# Reading a minibinder interface on a stress-response A/B barrel protein

A valine on one of the target's helices sits in the middle of this site, with side chains from two binder helices gathered around it. The target is a stress-response A/B barrel domain-containing protein from Bacillota, and the binder is a 63-residue minibinder.

Target sequence: MVKHVVCMKFKDRGEAPKIAQMLRSLVGKVPTLLSMEVGLDYMQSQRSYDLVLIATYASREALDAYSVHPEHKKVQEYIHGVREAVVAVDYEY

Starting binder: SHAEMYRPYREALRNGELTKEEIEIILRWVRHIRRPAAGRETPEELAEDDAFEAELLAALAAQ

Every structure and binding outcome here comes from computation rather than experiment.

That valine is target Val68, met by binder Tyr9 from helix 1 and Glu22, Ile25 and Ile26 from helix 2. Binder Trp29 covers target Thr32, Glu61 and Ala65. Each step modifies the running best, which is replaced only when a variant is predicted to bind better.

## Step 1: Y9W

Binder Tyr9 touches target Ala65, Val68 and His69 and hydrogen-bonds to the Ala65 backbone. With Y9W, the predicted grip loosens. The indole reaches target Pro31, and binder Trp29 picks up target Ala62, but position 9 loses Val68 and the hydrogen bond, which probably outweighs those gains.

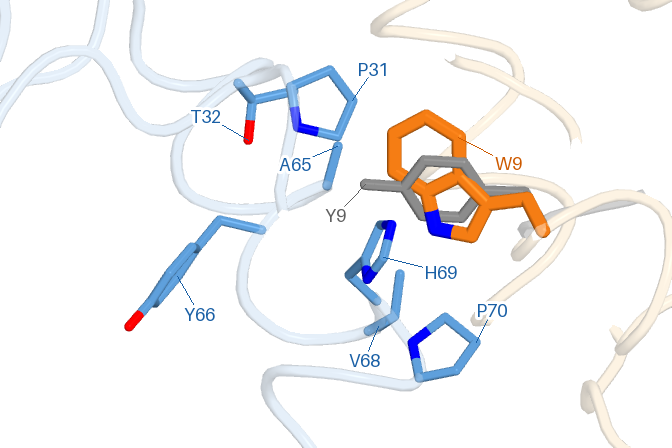
Y9W near target Pro31, Ala65, Val68 and His69, with the old side chain gray, the new one orange and target residues blue. Throughout, dashed lines are the polar contacts of just the one model drawn; the description keeps to bonds found in a majority of the models.

## Step 2: E48A

Binder Glu48, on helix 3, has no lasting contact with the target. The calculations indicate that E48A is roughly neutral toward complex formation. Alanine makes no steady contact either, as suits a position outside the interface.

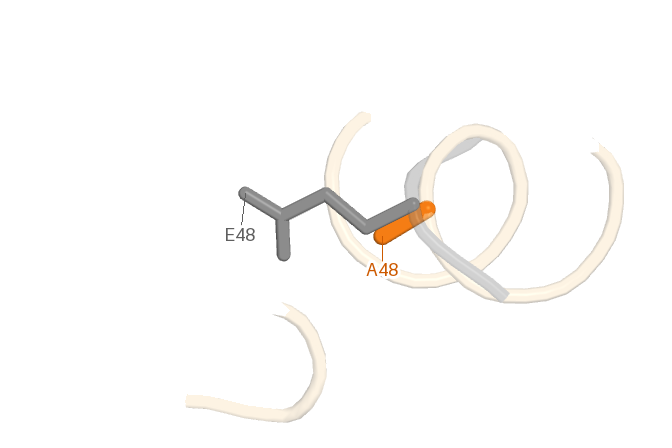
E48A, with no target residue near enough to draw.

## Step 3: P8G, Y9W, L18Y

Binder Pro8 rests against target His69 and Pro70, binder Tyr9 holds the target's Ala65 backbone, and binder Leu18, in a loop, grazes target Lys73. With all three substitutions, the target is predicted to find a tighter partner, and this becomes the running best.

Trp9 now spans target Pro31, Thr32, Ala65, Val68 and His69 while keeping the hydrogen bond. Tyr18 lies against Val68 and bonds to its backbone, and Gly8 only skims the target. Since Y9W alone is unfavorable, one or both companions probably help the indole settle.

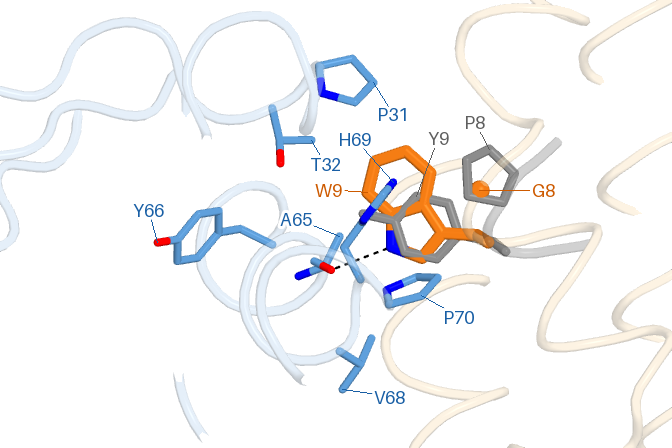
Y9W and P8G beside target Pro31, Thr32, Ala65, Val68, His69 and Pro70.

## Step 4: G8F, W9F, I25A

Binder Gly8 skims target His69 and Pro70, binder Trp9 bridges the target's Pro31 loop and Ala65 helix, and binder Ile25 meets target Asp64 and Val68. These substitutions loosen the predicted grip greatly, and no reliable binding geometry emerges. Crowding at 8, a lost hydrogen-bond donor at 9 and a cavity at 25 could each contribute.

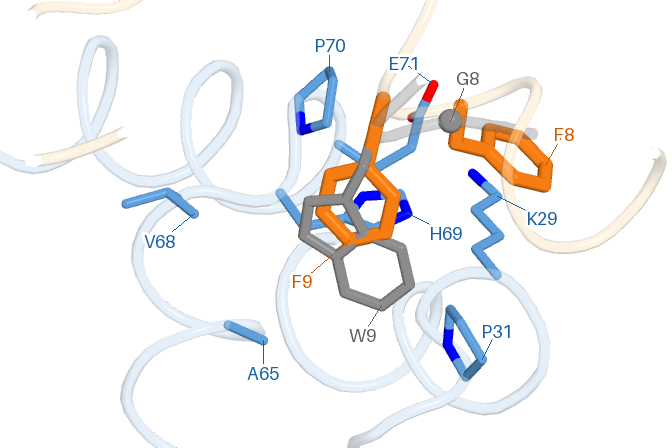
W9F and G8F near target Pro31, Ala65, His69 and Pro70.

## Step 5: G8Y

Binder Gly8 makes only glancing contact with target His69 and Pro70. The calculations indicate that G8Y disfavors complex formation. Tyrosine lies against both residues, so the contacts alone do not explain the loss.

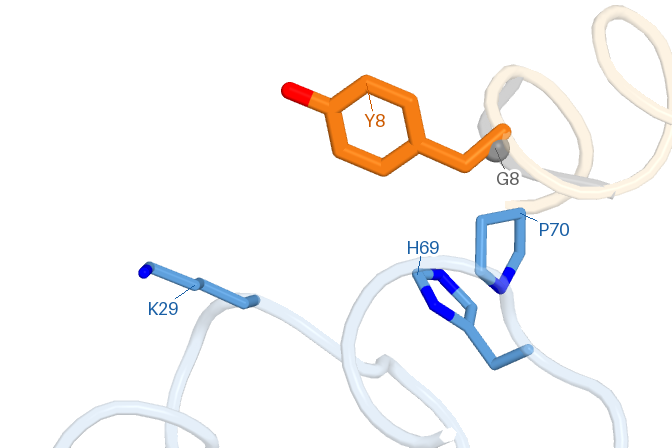
G8Y beside target Lys29, His69 and Pro70.

## Step 6: I25D

Binder Ile25 sits against target Asp64 and Val68. With I25D built in, the target is expected to find a far looser partner. The binder cannot be placed with confidence, plausibly because a carboxylate now faces a hydrophobic valine and another negative charge.

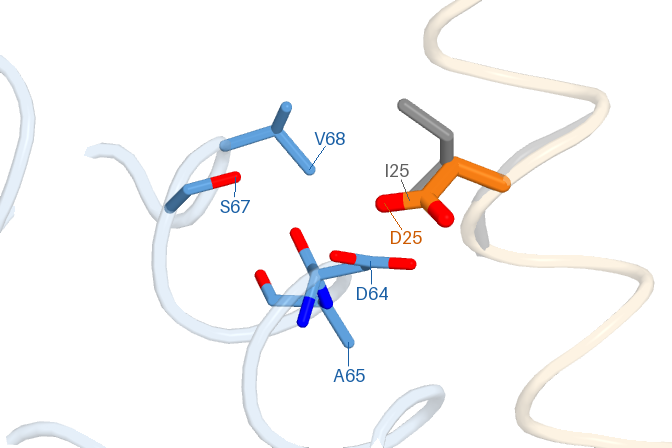
I25D laid onto the earlier design's pose, near target Asp64 and Val68.

## Step 7: M5L, W9Y, Y18I

Binder Met5 touches target Pro31, while binder Trp9 and Tyr18 bond to the target backbone at Ala65 and Val68 respectively. Altered this way, the binder has a much looser modelled grip.

Leu5 keeps Pro31 and Tyr9 keeps the hydrogen bond, but the smaller ring misses target Pro31 and Thr32, and Ile18 disengages. A new backbone hydrogen bond from binder Glu17 to target Lys73 apparently cannot compensate.

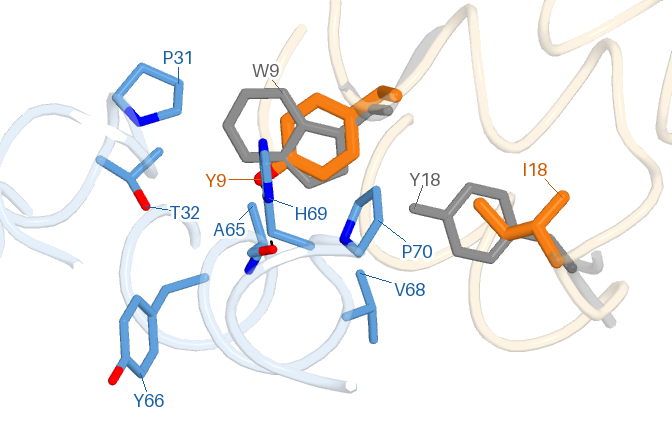
W9Y and Y18I with target Pro31, Thr32, Ala65 and Val68.

## Step 8: Y18G

Binder Tyr18 leans on target Val68 and bonds to its backbone. By calculation, Y18G strongly disfavors complex formation. Glycine loses those contacts, and binder Trp9 also loses target Thr32, Val68 and its Ala65 hydrogen bond, although binder Ile33 gains target Glu61. This suggests that Tyr18 both binds directly and steadies the arrangement that seats Trp9.

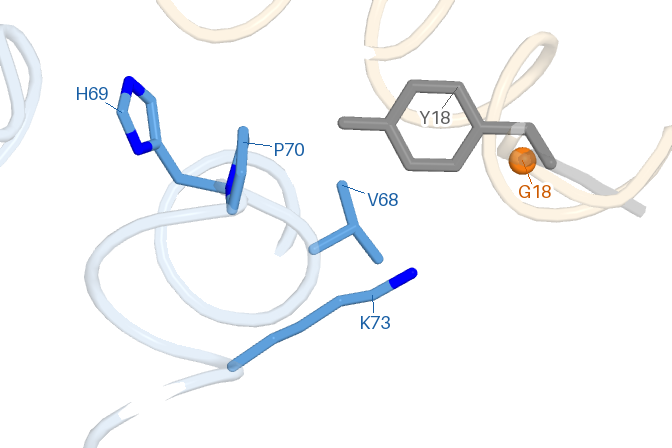
Y18G near target Val68, His69, Pro70 and Lys73.

## Step 9: E22Q, R28M, H32Q

Binder Glu22 touches target Val68 and forms a salt bridge with target Lys73. Binder His32 contacts target Glu61, which binder Arg28 just brushes. With these substitutions, the target meets a looser partner in the model.

Gln32 hydrogen-bonds to target Ser59 and Glu61, and Met28 stays marginal. Gln22 keeps Val68 but loses the salt bridge, and binder Ile25 slips off Val68. Those losses may matter more than the new bonds.

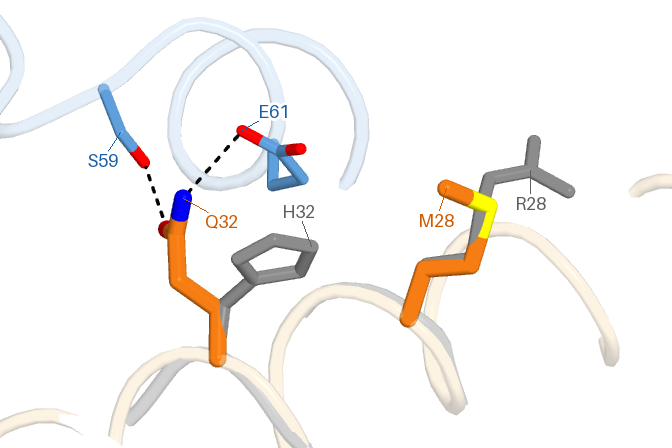
H32Q and R28M beside target Ser59 and Glu61.

## Step 10: W9Q, Y18I, I25M

Binder Trp9, Tyr18 and Ile25 all touch target Val68. Substituting them together loosens the predicted grip sharply and leaves the docking uncertain. Removing two aromatic rings from around the valine is a likely cause, though the individual effects cannot be separated.

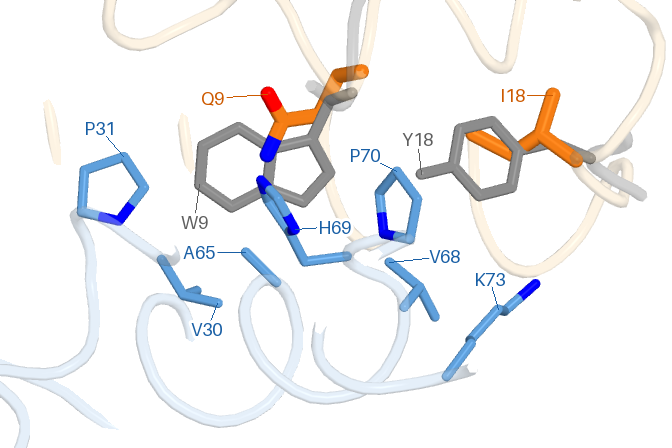
W9Q and Y18I laid onto the earlier design's pose, with target Pro31, Ala65 and Val68.

## Step 11: W9F, R28E, H32R

Binder Trp9 bonds to the target's Ala65 backbone, while binder His32 and, faintly, Arg28 meet target Glu61. The calculations show this set strongly disfavoring the complex.

Phe9 retains only target Ala65 and His69, without the hydrogen bond. Arg32 gains a salt bridge to Glu61, but Glu28 brings a like charge close to it. Both the smaller footprint and the repulsion probably hurt.

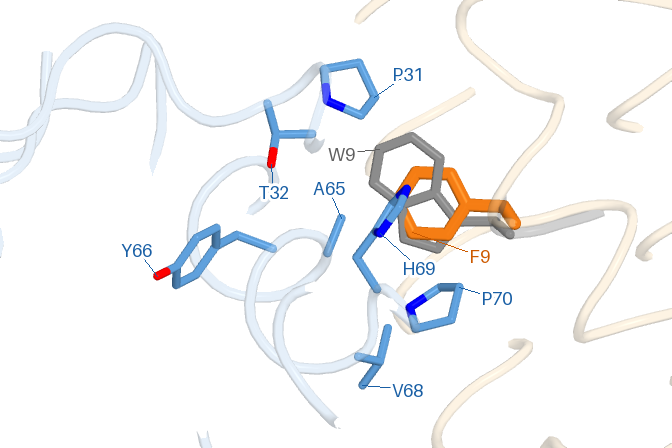
W9F among target Pro31, Thr32, Ala65, Val68 and His69.

## Step 12: A12V, Y18W, W29F

Binder Ala12 touches target Pro70, binder Tyr18 holds target Val68, and binder Trp29 covers target Thr32, Glu61, Ala62 and Ala65. Given these substitutions, the target is predicted to find a much looser partner. Val12 and Phe29 keep the same neighbors, whereas Trp18 makes no lasting contact. That makes position 18 the leading suspect, though it is not isolated here.

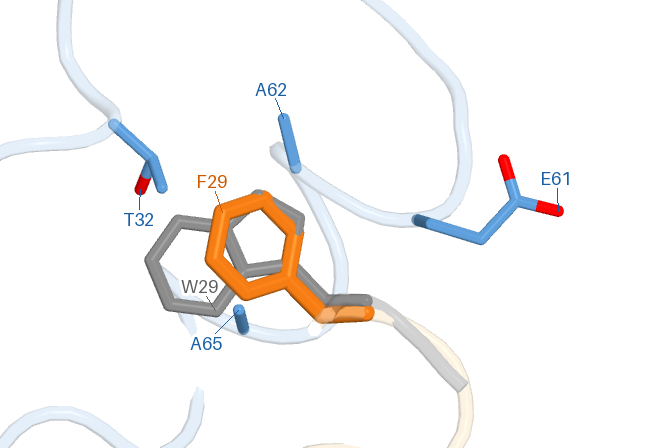
W29F against target Thr32, Glu61, Ala62 and Ala65.

## Step 13: E22R, W29R, H32Y

Binder Glu22 pairs with target Lys73, binder Trp29 covers target Ala62 and Ala65, and binder His32 meets target Glu61. Once they are substituted, the computed grip is far looser, with no dependable placement. Arg22 may repel Lys73, and Arg29 would put charge on a largely nonpolar patch.

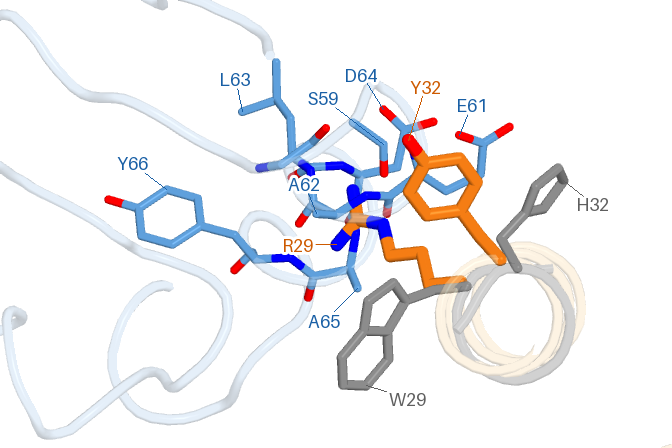
W29R and H32Y laid onto the earlier design's pose, near target Ser59, Glu61, Ala62 and Ala65.

## Step 14: H32K

Binder His32 rests on target Glu61. The calculations find H32K about neutral toward complex formation, so histidine stays. Lysine touches target Ser59 and forms a salt bridge with Glu61. At the interface edge, competition from water may leave such a pair little net value.

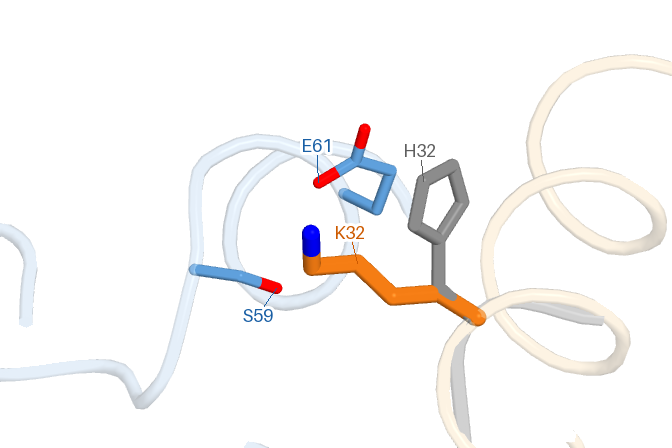
H32K beside target Ser59 and Glu61.

## Step 15: Y18M, E22F, R28N

Binder Tyr18 bonds to target Val68, binder Glu22 pairs with target Lys73, and binder Arg28 grazes target Glu61. With this trio, the target is expected to find a far looser partner. The modelled arrangement is unreliable, perhaps because the tyrosine hydroxyl and the glutamate charge disappear together.

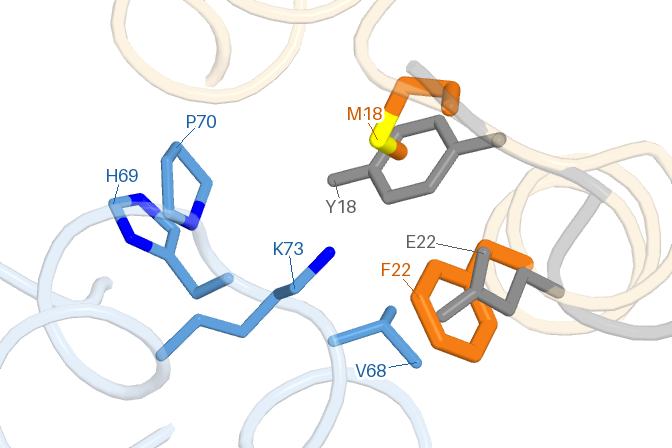
E22F and Y18M near target Val68 and Lys73.

## Step 16: P36E

Binder Pro36, in helix 2, makes no steady target contact. P36E tightens the predicted grip and is carried into the running best. Glu36 has no steady contact either, so direct interactions do not explain the gain. Replacing proline may let the helix adopt a more favorable shape.

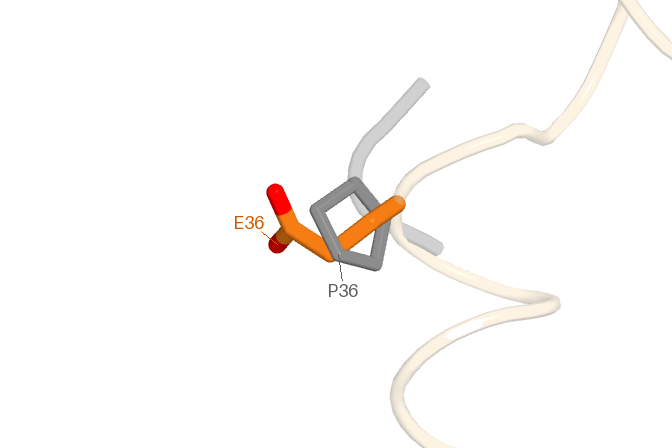
P36E, with no target residue within drawing range.

## Step 17: M5I, W9F, E17L

Binder Met5 touches target Pro31, binder Trp9 reaches from that proline to target Val68, and binder Glu17 brushes target Lys73. The calculations indicate that these substitutions disfavor the complex. Ile5 and Leu17 preserve the old contacts, while Phe9 loses Pro31 and the hydrogen bond to target Ala65, the likeliest source of the decline.

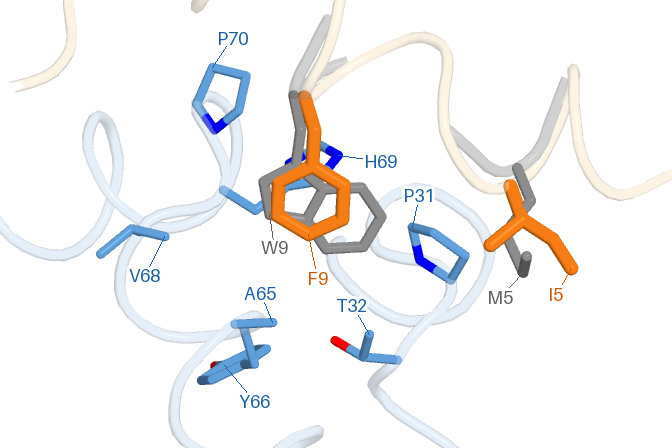
W9F and M5I near target Pro31, Thr32, Ala65 and His69.

## Step 18: G8Y, W9A, H32L

Binder Gly8 skims target His69 and Pro70, binder Trp9 bonds to target Ala65, and binder His32 now meets target Ser59 and Glu61. With all three replaced, the target finds a much looser partner in the prediction. No trustworthy complex results, plausibly because alanine leaves the indole's space empty, although G8Y is also unfavorable alone.

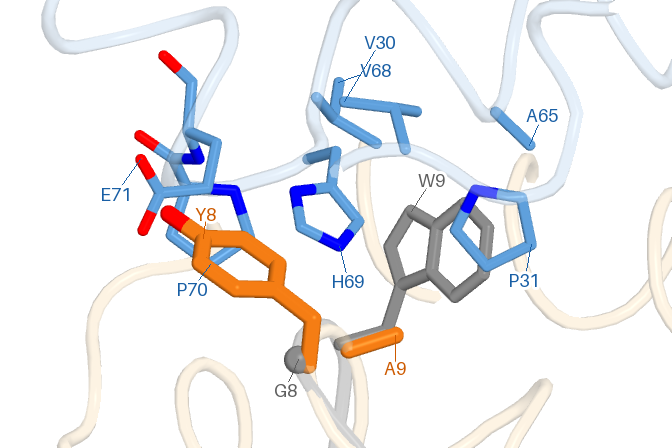
W9A and G8Y laid onto the earlier design's pose, with target Pro31, Ala65, His69 and Pro70.

## Step 19: A12D, Y18I, E22T

Binder Ala12 touches target Pro70, and binder Tyr18 and Glu22 meet target Val68, with Glu22 also pairing with target Lys73. These substitutions greatly loosen the modelled grip.

Asp12 keeps Pro70 and takes over the salt bridge, while Thr22 keeps only Val68. Ile18 disengages, and binder Trp9 loses Val68 and its hydrogen bond to target Ala65. The resemblance to step 8 again suggests that Tyr18 supports Trp9.

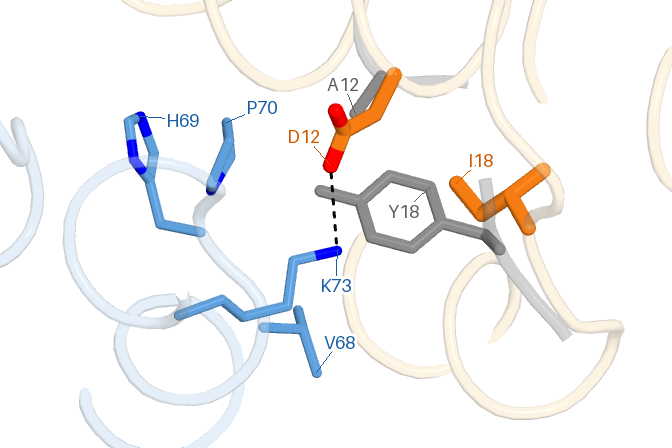
A12D and Y18I beside target Val68, Pro70 and Lys73.

## What this target wants

The overall best carries P8G, Y9W, L18Y and P36E. It is predicted to bind far better than the start, with a confidently modelled interface.

Final binder: SHAEMYRGWREALRNGEYTKEEIEIILRWVRHIRREAAGRETPEELAEDDAFEAELLAALAAQ

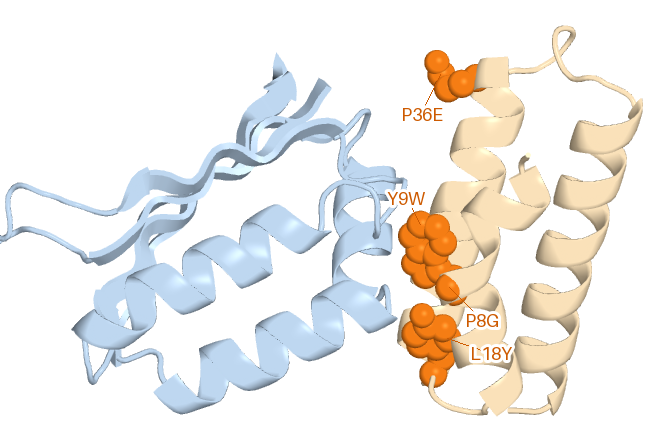
The final complex, with the target pale blue, the binder pale orange and side chains that differ from the start as orange spheres.

The predictions favor aromatic side chains that both cover the target's Ala65 and Val68 and hydrogen-bond to their backbone: tryptophan at binder position 9 together with tyrosine at 18. Every variant that gives up either fares worse, though most carry other substitutions too.

Around that pair, the favored design keeps hydrophobic Ile25 and Ile26 on target Val68, acidic Glu22 opposite target Lys73, and the broad ring of Trp29 over target Ala62 and Ala65. Binder Met5 and Ala12 supply nonpolar contact with target Pro31 and Pro70 respectively. Binder position 32 accepts histidine or lysine, and glutamate is preferred to proline at 36.

The predictions argue against a bulky ring at binder position 8, negative charge at 25 and possibly at 28, and trading the central aromatic contacts for extra polar bonds at the rim.